# Interface substitutions in a minibinder against melanoma-associated antigen B17

## The starting interface

The starting design was a 65-residue minibinder that laid two helices against the MAGE domain of human melanoma-associated antigen B17. All structures and binding outcomes described here were computed predictions, not measurements.

Target sequence: LNTKTGELVQFLLNKYIRKEPITREAMLKVINRKYKQHFPEILRRSTENVEVVFGLYLKEMDPSRQSYVLVGKLDFPNQGSLSDGGGFPLSGLLMVLLSTIFMHGNRATEEEMWECLNALGMYKGRKHFIYGEPQELVTKDLVREGYLEYQQVPSSDPPRYEFLWGPRARAETSKMKVLEFVAKLNDTVASTYKSRYEEALREEEEQARARAVARDSARARASRSFQP

Starting design: MLEEIIEQAKEKVKYYGEKWGEDPDDEEAKEQYFIYLLILDPFQIYLNFRKYLNRKILGIDFENQ

The binder's first helix lay beside the target's amino-terminal helix. Its second made most of the interface, running from target Asn14 and Arg18, across a hydrophobic surface including Phe54, Val96 and Leu120, to Met103. Each candidate was built on and compared with the best design so far, termed the working design.

## The first helix and the middle of the second

With glutamine 8 to leucine, aspartate 41 to histidine and phenylalanine 43 to tryptophan, affinity was estimated to be lower than that of the starting design. Binder Leu8 could not keep the glutamine's hydrogen bonds to target Thr3, Glu7 and Gln10, and Trp43 traded target Val9 for Asn49. Binder His41 still bonded to target His128. No substitution could be blamed individually.

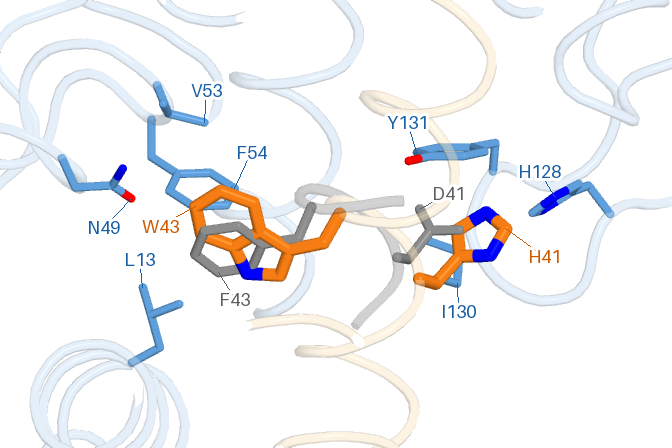
Phenylalanine 43 to tryptophan and aspartate 41 to histidine near target Phe54 and His128, with old side chains gray, new ones orange and target residues blue. Dashes in these pictures mark polar contacts in a single prediction; the description keeps to bonds found in a majority of the models.

The candidate carrying alanine 9 to threonine and aspartate 41 to glutamate was predicted to bind slightly more strongly. Binder Thr9 hydrogen-bonded to target Gln10, which alanine had only grazed, although binder Gln8 lost its own bond there. The longer Glu41 kept the bond to target His128 and also packed against it. Both substitutions entered the working design.

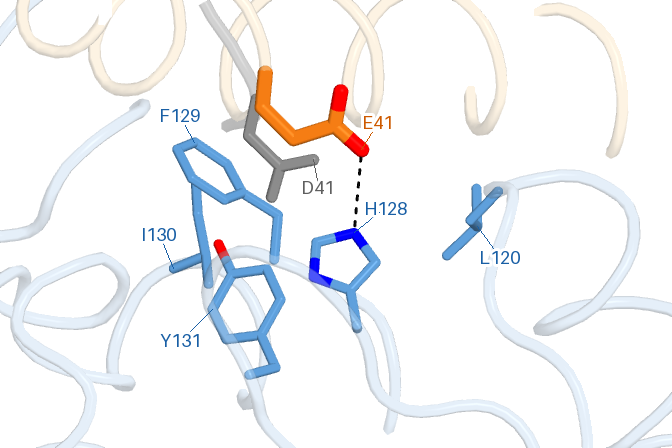
Aspartate 41 to glutamate beside target His128, Phe129 and Ile130.

Proline 42 to tyrosine was a predicted regression. The binder's proline had nestled against target Phe54, Phe88 and Ile130; tyrosine kept the phenylalanines but exchanged Ile130 for Pro89. A large aromatic ring probably fitted this site less well, and proline was retained.

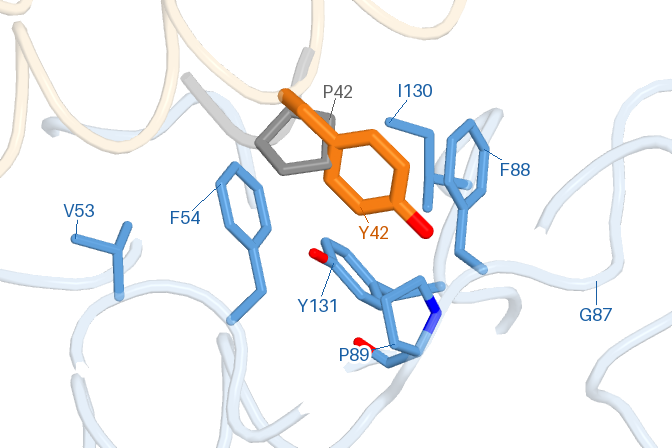
Proline 42 to tyrosine among target Phe54, Phe88, Pro89 and Ile130.

When glutamine 32 to asparagine and isoleucine 39 to tryptophan were introduced, predicted affinity fell sharply. The shorter binder Asn32 lost the hydrogen bond to target Asn14. Binder Ile39 had rested on target Leu13, whereas Trp39 also reached Ile17, Phe54 and Phe88 and bonded to Asn14. Its bulk may have disturbed the seating of the helix despite these added contacts.

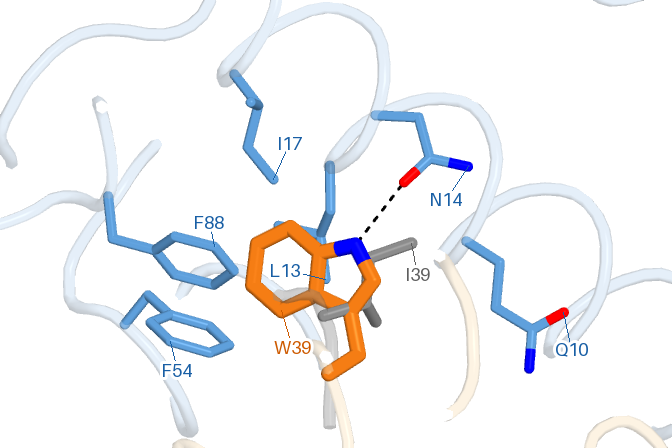
Isoleucine 39 to tryptophan with target Leu13, Asn14, Ile17 and Phe54.

Modelled with the target, the candidate combining lysine 12 to serine and glutamate 41 to phenylalanine appeared to be a weaker binder. Binder Ser12 gained a hydrogen bond to target Gln10, while Phe41 lay against the His128 to Ile130 loop without bonding to it. Binder Glu4 also lost its bonds to target Thr3, so the cost could have arisen in either helix.

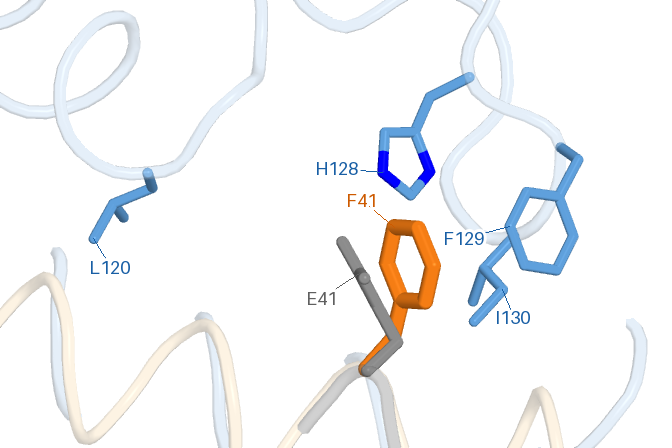
Glutamate 41 to phenylalanine beside target His128, Phe129 and Ile130.

For leucine 38 to isoleucine with glutamate 41 to serine, estimated affinity was below that of the working design. Binder Ile38 no longer reached target Ile130, and the small Ser41 only brushed the loop, losing the bond to His128. Thinner coverage of this loop was a plausible cause.

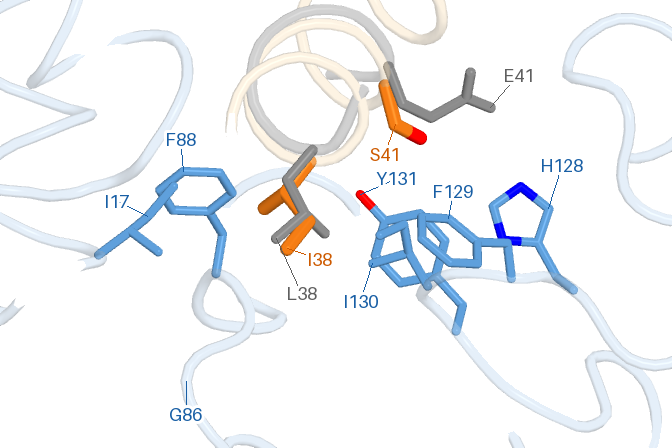
Leucine 38 to isoleucine and glutamate 41 to serine near target Phe88, His128 and Ile130.

A candidate with glutamate 4 to tyrosine, glutamate 41 to isoleucine and arginine 50 to histidine was predicted to bind about as strongly as the working design, which stayed unchanged. Binder Tyr4 bonded to target Asn2 instead of Thr3, and His50 added bonds to target Asn186 and the Leu185 backbone. Binder Ile41 packed along the loop without bonding to target His128, suggesting that this bond was dispensable or its loss offset.

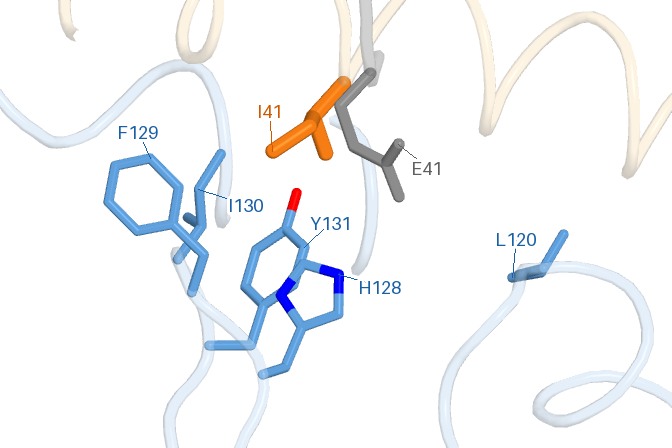
Glutamate 41 to isoleucine beside target His128, Phe129 and Ile130.

## Along the second helix

Glutamine 32 to aspartate, isoleucine 45 to methionine and arginine 50 to glutamine together were a step back in predicted binding. Binder Asp32 swapped the hydrogen bond to target Asn14 for a salt bridge with Arg18. Binder Met45 contacted target Leu93 in place of Met122, and Gln50 bonded to the target Leu185 backbone instead of packing against that residue. These exchanges did not reveal a single cause.

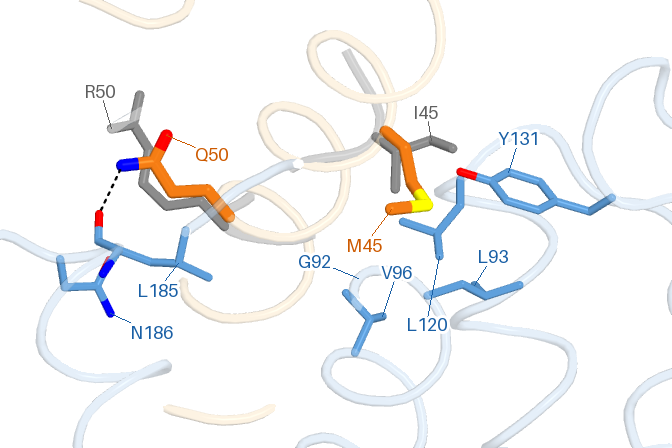
Isoleucine 45 to methionine and arginine 50 to glutamine near target Leu93, Leu120 and Leu185.

When glutamate 31 to tryptophan and proline 42 to isoleucine were introduced, predicted affinity held. Binder Trp31 gave up the salt bridge with target Arg18. Binder Ile42 reached target Pro89, as tyrosine had, but preserved all the proline's contacts, including Ile130, consistent with a site suited to compact aliphatic residues. Neither substitution was carried forward.

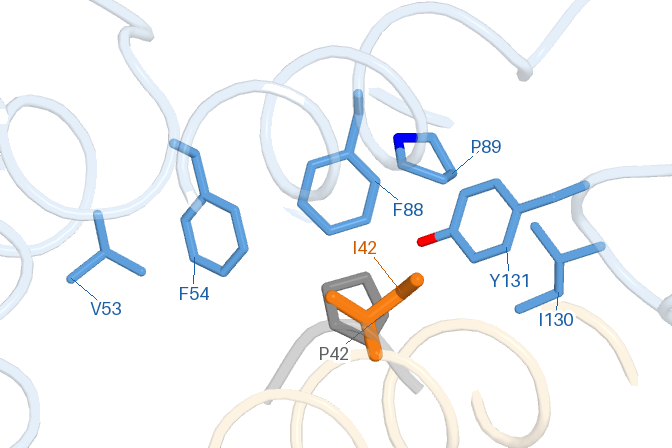
Proline 42 to isoleucine among target Phe54, Phe88, Pro89 and Ile130.

## The ends and flanks of the interface

The candidate with methionine 1 to leucine, leucine 38 to lysine and isoleucine 57 to methionine seemed a weaker binder when modelled. Binder Leu1 added target Asn49, and Met57 exchanged target His104 for Tyr193. Binder Lys38 left target Ile17, Phe129 and Ile130 and bonded to the Gly86 backbone. A charged side chain may have been poorly suited to that hydrophobic patch.

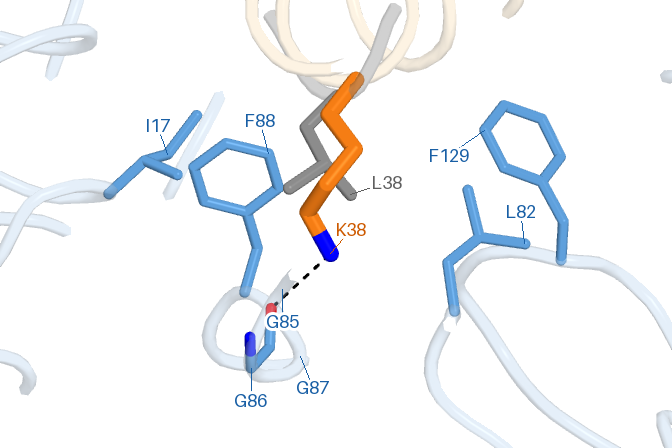
Leucine 38 to lysine with target Ile17, Gly86 and Phe88.

With phenylalanine 34 to histidine, isoleucine 57 to phenylalanine and leucine 58 to phenylalanine, estimated affinity was higher than that of the working design. Binder His34 lost contact with target Phe129. Binder Phe57 and Phe58 kept their predecessors' partners: target Met103 for both, with His104 and Tyr193 respectively. The larger rings may have covered this surface better, although no substitution was tested alone. All three were carried forward.

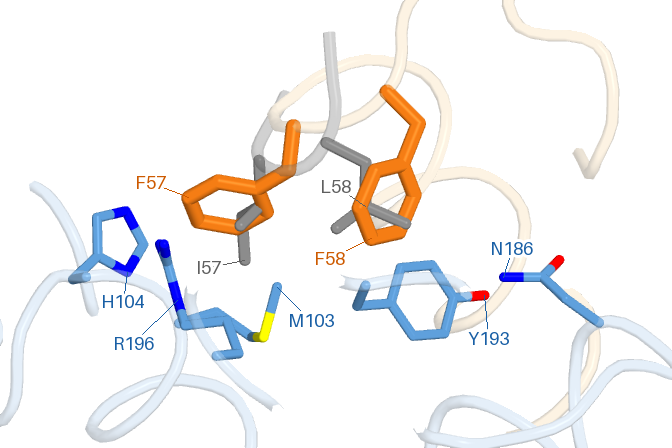
Isoleucine 57 to phenylalanine and leucine 58 to phenylalanine near target Met103, His104 and Tyr193.

The candidate bearing lysine 12 to threonine and phenylalanine 57 to threonine was computed to bind about as well as the working design. Binder Thr12 gained a hydrogen bond to target Gln10, while Thr57 lost the packing against Met103 and His104. Either the ring at position 57 contributed little or gains elsewhere compensated. The working design was kept.

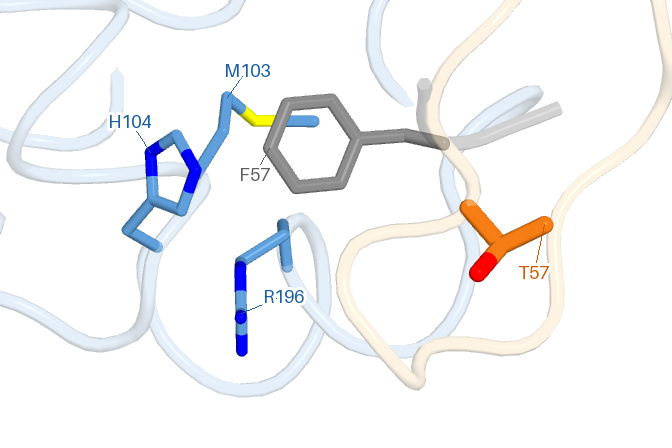
Phenylalanine 57 to threonine beside target Met103 and His104.

Tyrosine 36 to arginine, isoleucine 45 to lysine and arginine 50 to tyrosine amounted to a predicted regression. Binder Arg36 hydrogen-bonded to target Gln10, while binder Gln8 and Thr9 lost their bonds to it. Binder Lys45 kept target Leu120 but lost Met122 and Tyr131, and Tyr50 lost target Leu185. Placing a charge at the hydrophobic site around position 45 was one possible cost among several.

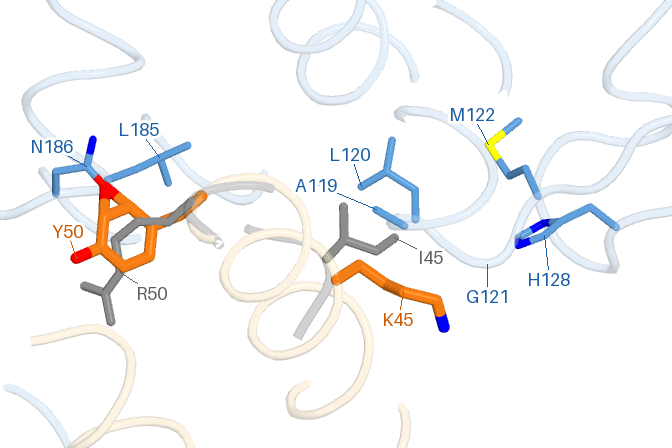
Isoleucine 45 to lysine and arginine 50 to tyrosine near target Leu120, Met122, Leu185 and Asn186.

## The central aromatic positions

When tyrosine 46 to histidine was introduced alone, predicted affinity rose. Binder His46 kept the hydrogen bond to the target Gly92 backbone and the packing against Val53, Val96, Phe181 and Leu185, but lost contact with Val52. The smaller ring may have let the binder settle better, since its Ile5 and Phe43 gained target Val9 and Asn49 respectively, though the contacts gave no clear explanation. Histidine entered the working design.

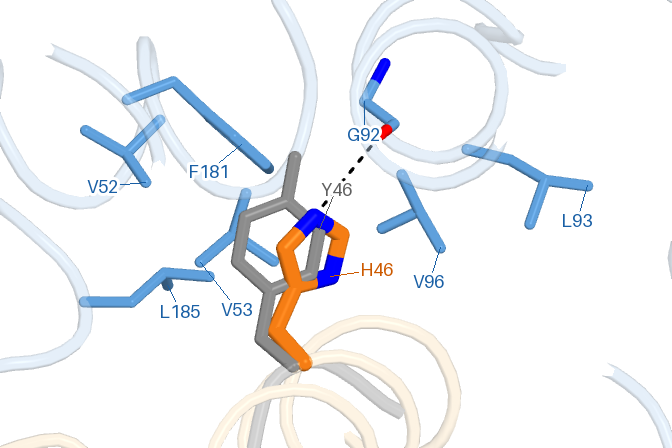
Tyrosine 46 to histidine among target Val53, Gly92, Val96 and Phe181.

In the modelled complex, phenylalanine 43 to valine appeared to weaken binding. The binder's phenylalanine had spanned target Val9, Asn49, Val53 and Phe54, whereas valine reached only Phe54. Valine was probably too small to fill the site, and phenylalanine was retained.

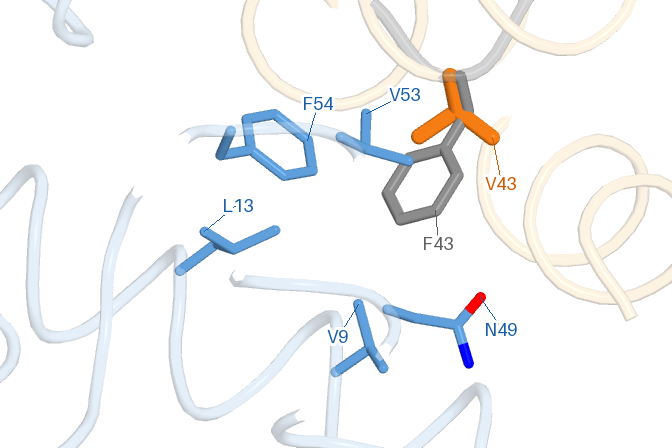
Phenylalanine 43 to valine with target Val9, Asn49, Val53 and Phe54.

## The whole interface

The best design overall carried alanine 9 to threonine, phenylalanine 34 to histidine, aspartate 41 to glutamate, tyrosine 46 to histidine, isoleucine 57 to phenylalanine and leucine 58 to phenylalanine. It was predicted to bind far better than the starting design, and its interface was modelled with confidence.

Final design: MLEEIIEQTKEKVKYYGEKWGEDPDDEEAKEQYHIYLLILEPFQIHLNFRKYLNRKFFGIDFENQ

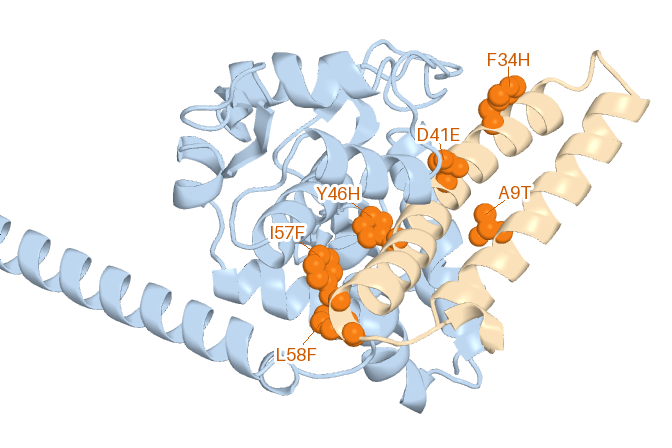
The final complex, with the target pale blue, the binder pale orange and side chains differing from the start as orange spheres.

The predictions favored a second helix with a closely fitted, largely hydrophobic face. Single substitutions gave the firmest guidance: proline over tyrosine at binder position 42, phenylalanine over valine at 43, and histidine over tyrosine at 46, facing target Gly92. Combined substitutions pointed more tentatively to leucine at 38, isoleucine at 39 and 45, and phenylalanine at 58. Binder Phe49, never varied, also packed broadly across the target's central surface.

Around this core, the favored design placed polar binder residues Thr9, Gln32 and Glu41 against target Gln10, Asn14 and His128 respectively. Binder positions 31, 41, 50 and 57 tolerated other chemistry in some combinations, as 42 did isoleucine. The predictions argued against bulkier rings at 39, 42 and 43, small residues at 41 and 43, and lysine at 38 or 45, although most of these were seen only alongside other substitutions.